A tryptophan stands on one of the helices of this target, a DUF222 domain-containing protein from Kribbella (possibly a single domain of it). Small polar and aliphatic side chains follow it along the helix, with a stretch rich in arginines nearby. The binder is a largely helical, 89-residue minibinder. Nothing here is measured: structures and effects on binding alike come from a prediction model.

Target: MVDFEAFDAQLLELADSLEDADDATVAAEVVRMKALAEQIEDERSRELALIRAGKLPELISGPQPGTSPQYWRASTLLAQVISDKGSAADQIAHAERVKAEIGELARQAPPRESRTILRMNSTLKRLIDRRRREIGNDGS

Starting binder: QNEEFEEFIEQLTEMQNAFEDNEELSEFLKKLRAIVKEELAKLGDSPEEEKKLKKKVARFRELILDELDEYLEEDDDFFDDEDEDELDQ

The predicted pose of the binder on its target:
Amino acid sequence: MVDFEAFDAQLLELADSLEDADDATVAAEVVRMKALAEQIEDERSRELALIRAGKLPELISGPQPGTSPQYWRASTLLAQVISDKGSAADQIAHAERVKAEIGELARQAPPRESRTILRMNSTLKRLIDRRRREIGNDGS
Amino acid sequence: QNEEFEEFIEQLTEMQNAFEDNEELSEFLKKLRAIVKEELAKLGDSPEEEKKLKKKVARFRELILDELDEYLEEDDDFFDDEDEDELDQ
């Protein structure tokens, strides 16, 4: 049975695979994905899926998951902070250094990836705030 | 080529260990790791398949960020206290 989550996962995977496809290929896949959306039993979900299928060209040409060297470097730095085995204070210091480096990477990256890279700094800020609460709670 | 994917697999392992007290996040990371290991083991000399795996890894990194943001927000009162019990969206 096709539900909306299964449909949307297939749509996103398809958009990923069509990076270099010509217009005729994309149009054919729109037709195919609309046929898949029609199999969804819930009417509201089906209507949303049909709209999403029609926007396949925008999904292909819109912001993409990062492929630049700057995105890969930023992602690696973030993973290193998350995996840091030091104290909460050590993680805060590590995260602060990485936020500065990610800011620089975002400025160097292709313009369409800058927001995606800077999003990682929002995650790091949340991590810092959480670790600061843990330090305060230990003092209680 | 394969070194980058194996580095990602190691990063997932280290992150899984860092979150072993969070069963949902640990299991999520374990599932992503298993997928990448299986596809890497099947990866031949096809540049097209390698490109597909790179894109999947990039999407997995974005999914990891979404899960981390939800996990971190769950314990962080971002707002300031005016909201009562709300489910994250």

Every swap is made in the binder, and target residues are marked as such. Each mutant is compared with the parent, the best design up to that point.

## Mutant 1: Asp85Met

Per the model, Asp85Met probably does not alter affinity for the target. Position 85 lies in the binder's acidic tail, where neither aspartate nor methionine holds a steady contact, so its chemistry seems to matter little. Elsewhere, binder Glu62 picks up a hydrogen bond to target Tyr71, to no clear benefit. The starting design remains the parent.

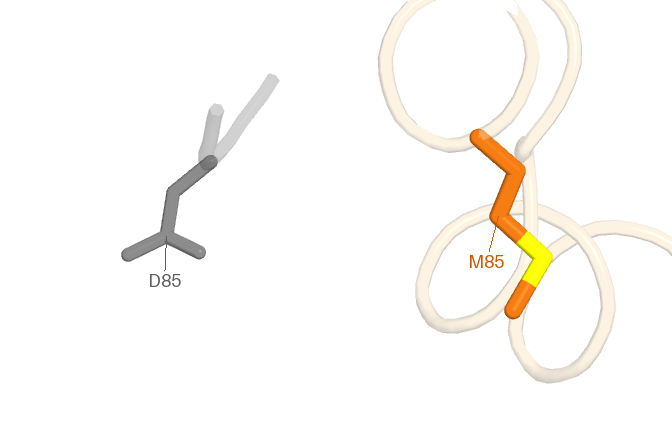
Asp85Met, with no target residue near enough to draw; close-ups show the old side chain in gray, the new one in orange and target residues in blue. Throughout, dashed lines are the polar contacts of just the one model drawn; some don't hold up in repeat predictions, and the text doesn't count them.

## Mutant 2: Met15Asn, Ala58Trp, Glu73Tyr, Asp75Trp

This set is worth a look, because it is predicted to impair binding. In the parent, Met15 packs against target Ile82, Ala58 grazes target Pro65, Gly66 and Tyr71, Glu73 pairs with target Arg126, and Asp75 has no steady partner. The mutant cannot be placed reliably. Lost greasy packing, crowding at 58 and a lost salt bridge are all plausible causes. The parent stays.

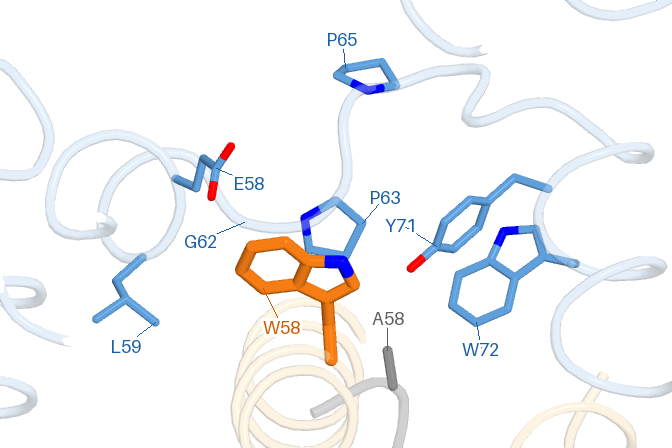
Ala58Trp with target residues including Pro65, Tyr71 and Trp72.

## Mutant 3: Gln11Trp, Lys55His, Asp69Pro

Entry for the Gln11Trp, Lys55His, Asp69Pro mutant. Predicted verdict: impaired binder. The parent's Gln11 rests on target Ala79, Lys55 pairs with target Glu19, and Asp69 engages target Arg119 and Thr123. No dependable pose emerges. Proline within helix 3 is a natural suspect, since it removes a charge and disrupts backbone hydrogen bonding, but it is not tested alone. None of the swaps is kept.

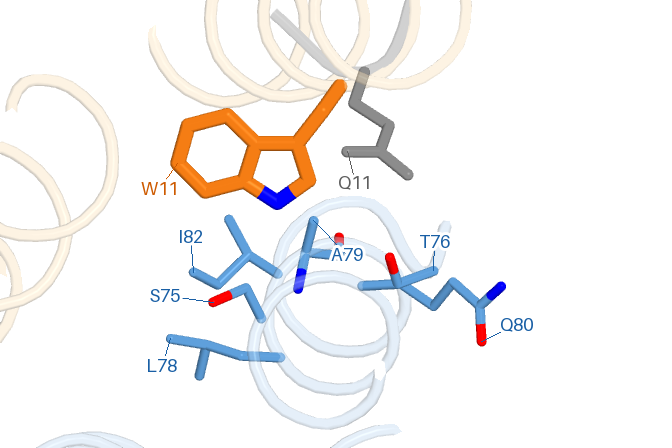
Gln11Trp with target Ser75, Thr76, Ala79 and Ile82.

## Mutant 4: Val57Tyr

In terms of predicted binding, Val57Tyr makes the binder inferior to the parent. Val57, on helix 3, lies against target Trp72. With tyrosine there, the model is unsure where the binder sits. An aromatic ring might seem a good partner for tryptophan, but the space probably suits a compact side chain better. Valine stays.

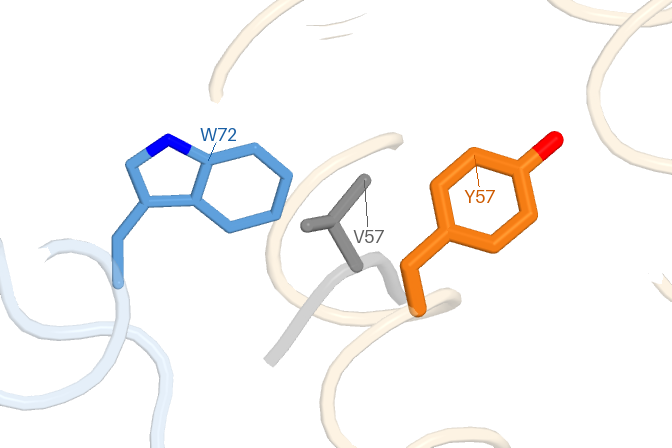
Val57Tyr beside target Trp72.

## Mutant 5: Asp66Trp

Predicted affinity for the Asp66Trp mutant goes down. Asp66, on helix 3, forms a salt bridge with target Arg119, and the mutant has no trustworthy pose. Tryptophan can stack on arginine, but here that apparently cannot replace the charge pairing, or the ring does not fit. Aspartate is retained.

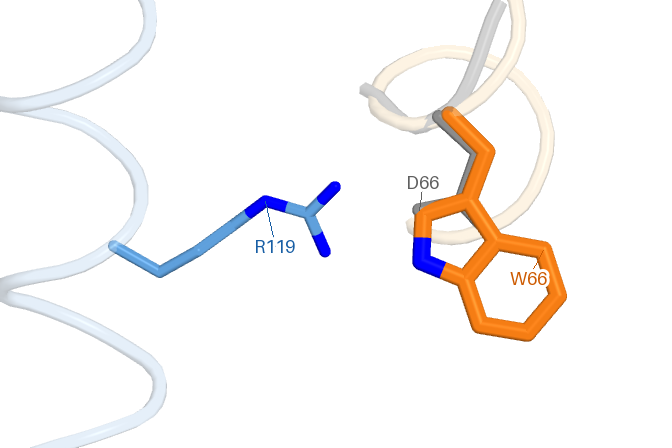
Asp66Trp beside target Arg119.

## Mutant 6: Glu73Asp

Mutant Glu73Asp, assessed against the target: a predicted gain in affinity. Just past helix 3, either acid packs and pairs with target Arg126, but with the shorter one the pose shifts. Binder Lys52 now forms a salt bridge with target Glu13, and Lys55 with target Asp16, while binder Glu38 comes near the like-charged target Glu5. The benefit probably comes from this reseating. The mutant becomes the parent.

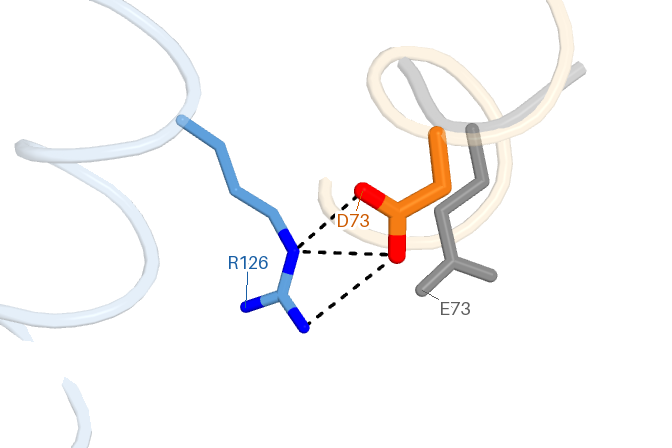
Glu73Asp beside target Arg126.

## Mutant 7: Leu65Asp

Per the model, Leu65Asp probably lowers affinity a great deal. Leu65, on helix 3, packs against target Arg119 and Thr123, and aspartate leaves the complex without a reliable pose. A nearby arginine does not always call for an acid: leucine likely covers its hydrocarbon stem, in a spot where a carboxylate would be costly to bury. Leucine stays.

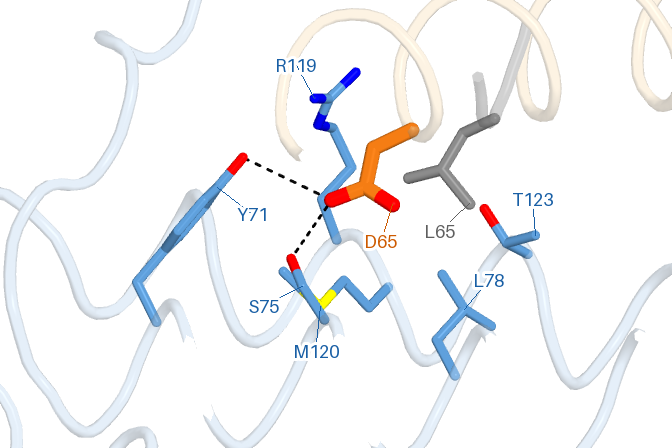
Leu65Asp with target residues including Leu78, Arg119, Met120 and Thr123.

## Mutant 8: Leu72Glu

Leu72Glu is worth a look, because it is predicted to impair binding severely. At the end of helix 3, binder Leu72 nestles among target Arg126, Leu127 and Arg130. Glutamate complements those arginines in charge, yet the model cannot settle on a placement. The contact appears to be chiefly hydrophobic. The swap is dropped.

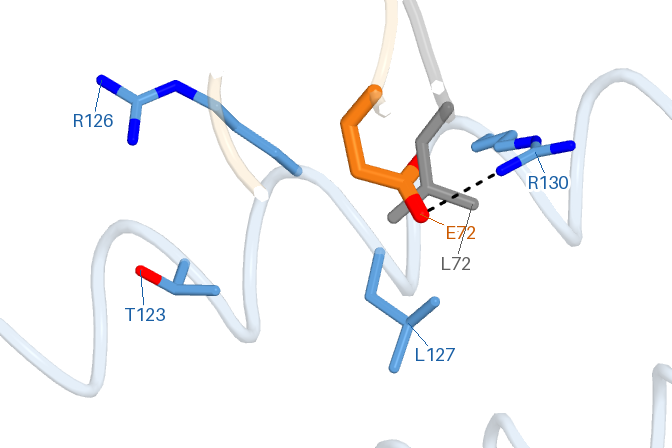
Leu72Glu with target Thr123, Arg126, Leu127 and Arg130.

## Mutant 9: Leu72Lys

Entry for the Leu72Lys mutant. Predicted verdict: greatly impaired binder. The opposite charge likewise gives no credible pose. Repulsion from target Arg126 and Arg130 may contribute, but the explanation that fits both lysine and glutamate is the loss of leucine's nonpolar packing on target Leu127 and the arginine stems. The parent is unchanged.

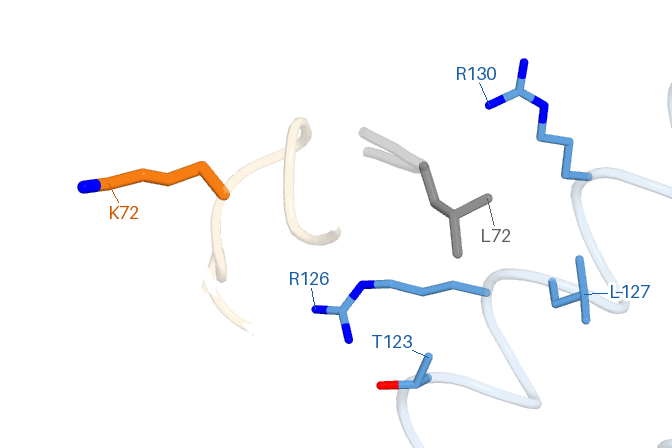
Leu72Lys with target Thr123, Arg126, Leu127 and Arg130.

## Mutant 10: Glu4Ala, Gln11Met, Lys55Ile, Glu62Arg

In terms of predicted binding, these swaps make the binder far inferior to the parent. There, Glu4 touches target Trp72, Gln11 touches target Ala79, Lys55 pairs with target Asp16, and Glu62 engages target Tyr71 and Arg119. The mutant's placement is uncertain. Removing one charge partner and reversing another could explain the loss, though no swap is isolated. All are discarded.

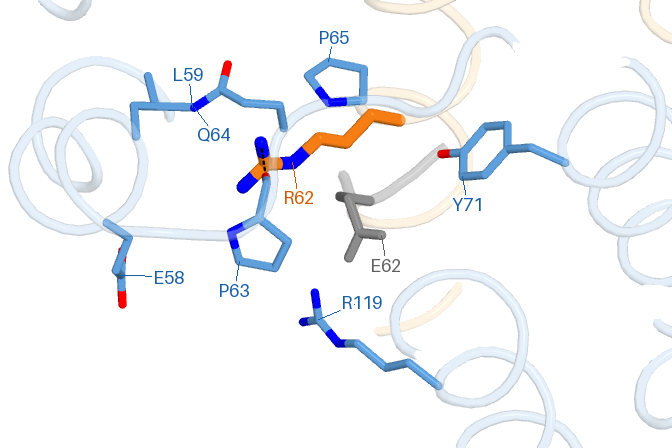
Glu62Arg with target residues including Pro65, Tyr71 and Arg119.

## Mutant 11: Phe19Glu

Predicted affinity for the Phe19Glu mutant goes down. Glutamate still touches target Ile82, as the phenylalanine on helix 1 does, but a charged group is presumably a poorer cover for that hydrophobic side chain. Binder Leu68 also reaches target Ile82, while Lys56 loses target Leu12 and Glu62 loses its salt bridge to target Arg119. Phenylalanine stays.

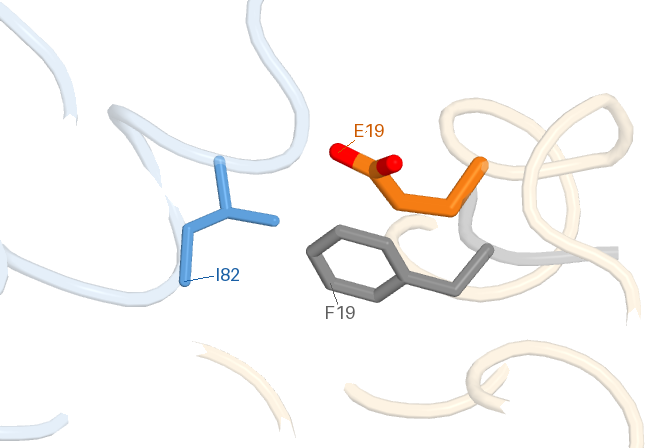
Phe19Glu beside target Ile82.

## Mutant 12: Glu7Tyr

Mutant Glu7Tyr, assessed against the target: a predicted loss in affinity. Glu7, on helix 1, only brushes target Thr76, and tyrosine finds no steady partner. Farther off, salt bridges disappear between binder Lys31 and target Asp42, and between binder Glu67 and target Arg44. The local contacts do not explain why. The swap is not kept.

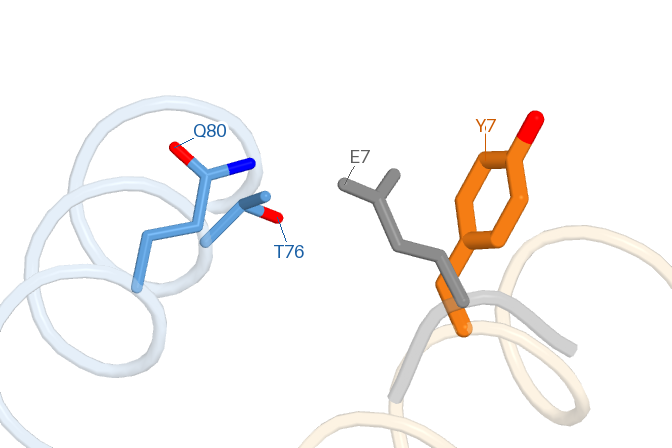
Glu7Tyr with target Thr76 and Gln80.

## Mutant 13: Phe5His, Glu14Asp, Phe19Leu, Phe28Val

Per the model, this combination probably lowers affinity sharply. In the parent, Phe5, Glu14 and Phe19 on helix 1 meet target Trp72, Ser83 and Ile82 respectively, and Phe28 on helix 2 meets target Leu48. No convincing pose remains. Replacing so many phenylalanines may weaken both the interface and the binder's own core, but the blame cannot be divided. The parent stands.

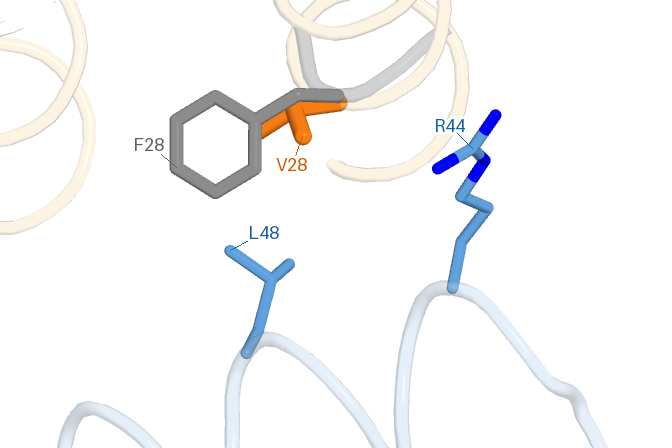
Phe28Val with target Arg44 and Leu48.

## Mutant 14: Glu4Ile, Gln11Asn, Glu39Gln, Arg59Lys

This group is worth a look, because it is expected to impair binding. The parent's Glu4 and Gln11 lie on target Trp72 and Ala79, and Glu39 is near target Glu5. Arg59 packs on target Leu12, Leu59 and Pro65, close to target Arg52. The swaps are mostly conservative, and Glu39Gln should ease a repulsion, yet the pose becomes unreliable. The contacts offer no clear reason. Nothing carries forward.

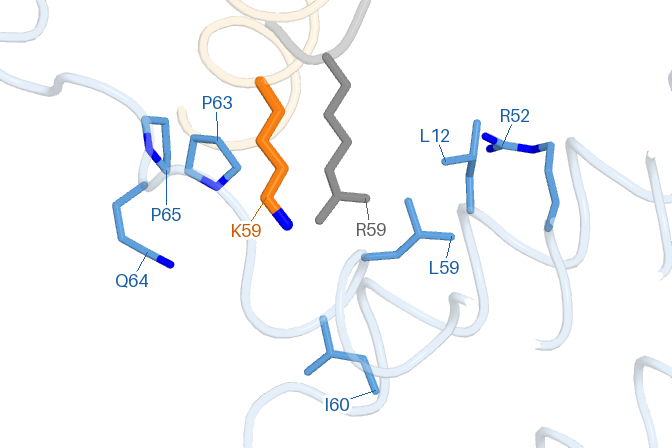
Arg59Lys with target residues including Leu12, Arg52, Leu59 and Pro65.

## Mutant 15: Glu4Pro, Gln11Asn, Lys55Arg, Arg61Asn

Entry for the Glu4Pro, Gln11Asn, Lys55Arg, Arg61Asn mutant. Predicted verdict: greatly improved binder. Asn11 keeps the contact with target Ala79 and adds packing and a hydrogen bond to target Thr76. Arg55 preserves the salt bridge to target Asp16 and also packs against it. Where Arg61 lay on target Tyr71 and Ser75, hydrogen bonding to the serine, Asn61 hydrogen bonds to both. Pro4 lets go of target Trp72.

Elsewhere, binder Met15 gains packing on target Ala79 and a backbone hydrogen bond with target Ser83, and Leu68 reaches target Ile82. Binder Lys52, Lys56 and Arg59 lose contacts with target Glu13, Leu12 and Leu59 respectively. Short amides may let the helices sit closer, but the credit belongs to the set, especially as Gln11Asn also appears in mutant 14. This becomes the parent.

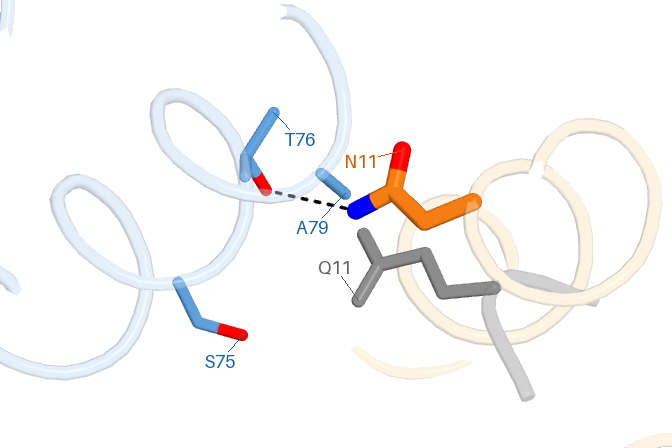
Gln11Asn with target Ser75, Thr76 and Ala79.

## Mutant 16: Phe8Trp, Lys51Met, Lys54Glu, Asp69Met

In terms of predicted binding, these swaps leave the binder far inferior to the parent. There, Phe8 and Lys54 pack on target Trp72, Lys54 also meets target Thr67, and Lys51 skims that threonine. Asp69 pairs with target Arg119 and Arg126 and hydrogen bonds to target Thr123. The mutant cannot be positioned with confidence. Methionine cannot supply Asp69's polar network, a likely cost, although changes around the target's tryptophan may matter too. The set is dropped.

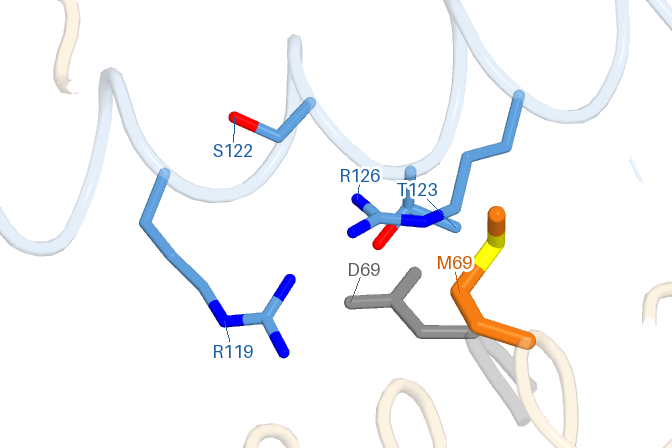
Asp69Met with target Arg119, Ser122, Thr123 and Arg126.

## Mutant 17: Pro4Ile, Glu7Gln, Arg59Lys

Predicted affinity for the Pro4Ile, Glu7Gln, Arg59Lys mutant goes up. Ile4 packs on target Trp72, where proline has no steady contact. Gln7 rests on target Thr76 as glutamate does, and Lys59 gives up arginine's contact with target Pro65. Nonpolar cover for the tryptophan is a plausible benefit, but it is not isolated. Ile4 and Lys59 also occur in mutant 14, so their effect may depend on the surrounding residues. This becomes the parent.

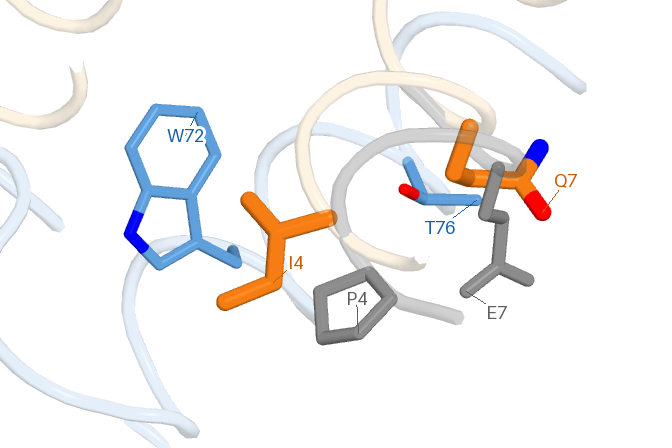
Pro4Ile and Glu7Gln with target Trp72 and Thr76.

## Mutant 18: Asp80Pro

Mutant Asp80Pro, assessed against the target: no predicted change in affinity. Neither residue makes a steady contact from this part of the tail, and proline is probably easier to accommodate in a loop than in a helix. Binder Asp73 loses its packing on target Arg126 without evident cost. The parent stays.

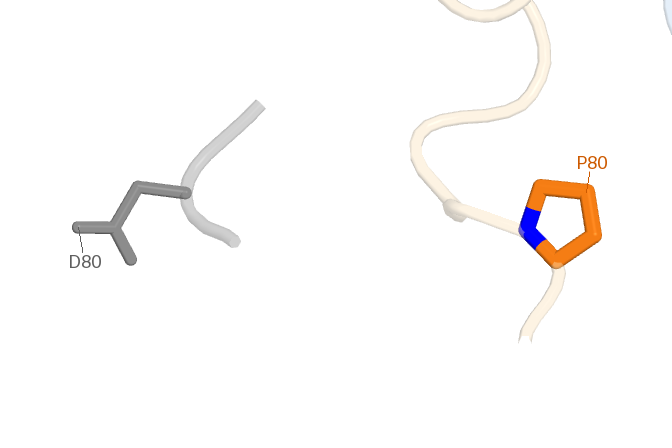
Asp80Pro, with no target residue close enough to be shown.

## Mutant 19: Glu10Lys, Glu14Ala, Glu74Gly, Glu86Ala

Per the model, these swaps probably leave affinity about where it is. Positions 10 and 86 have no steady partner before or after, position 14 only grazes target Ser83 either way, and Gly74 newly brushes target Arg130. Binder Glu62 gains a salt bridge to target Arg119, while Met15 loses its backbone hydrogen bond with target Ser83. These peripheral acids seem dispensable, and the parent is retained.

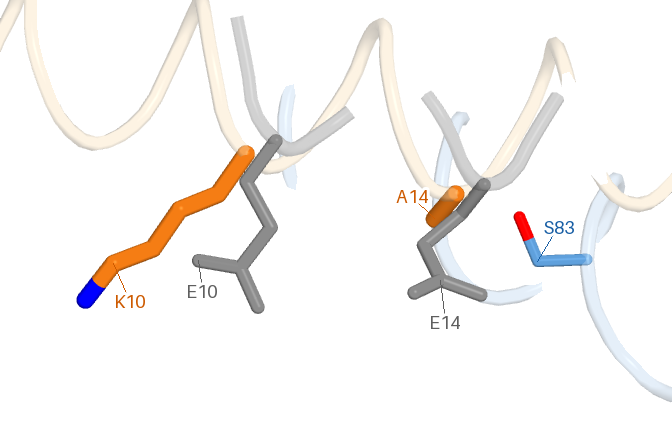
Glu10Lys and Glu14Ala with target Ser83.

## The resulting design

The best design is mutant 17, predicted to bind far better than the start, with a confidently modelled interface. Relative to the start, it carries Glu4Ile, Glu7Gln, Gln11Asn, Lys55Arg, Arg59Lys, Arg61Asn and Glu73Asp.

Final binder: QNEIFEQFIENLTEMQNAFEDNEELSEFLKKLRAIVKEELAKLGDSPEEEKKLKRKVAKFNELILDELDEYLDEDDDFFDDEDEDELDQ

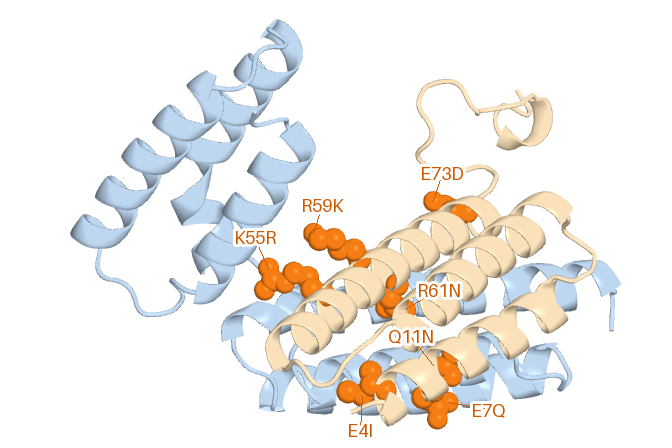
The final complex, with the target in pale blue, the binder in pale orange and side chains that differ from the start as orange spheres.

## What this target wants

The predictions favor an interface carried by binder helices 1 and 3. Its best-supported nonpolar positions are Leu65 against target Leu78, Arg119 and Thr123, Leu72 against target Arg126 and Leu127, and Phe19 on target Ile82, which binder Met15 and Leu68 also cover. Around target Trp72, the preferred design uses compact Val57 and Ala58, along with Ile4.

The target's arginines are matched by acids at binder positions 66, 69 and 73, with aspartate favored over glutamate at 73. Binder Tyr71 adds packing and hydrogen bonds to target Arg130. At the other end, binder Lys51, Lys52 and Arg55 meet target Glu13 and Asp16. In between, Asn11 and Asn61 hydrogen bond to the hydroxyls of target Thr76, Ser75 and Tyr71, though their support comes only from a combined mutant.

The predictions argue against acids at binder positions 19 and 65, either charge at 72, and large aromatics at 7, 57 and 66. Losing the acid at 69 looks risky, but is never tested alone. The tail swaps at 80, 85 and 86 make no evident difference to computed binding.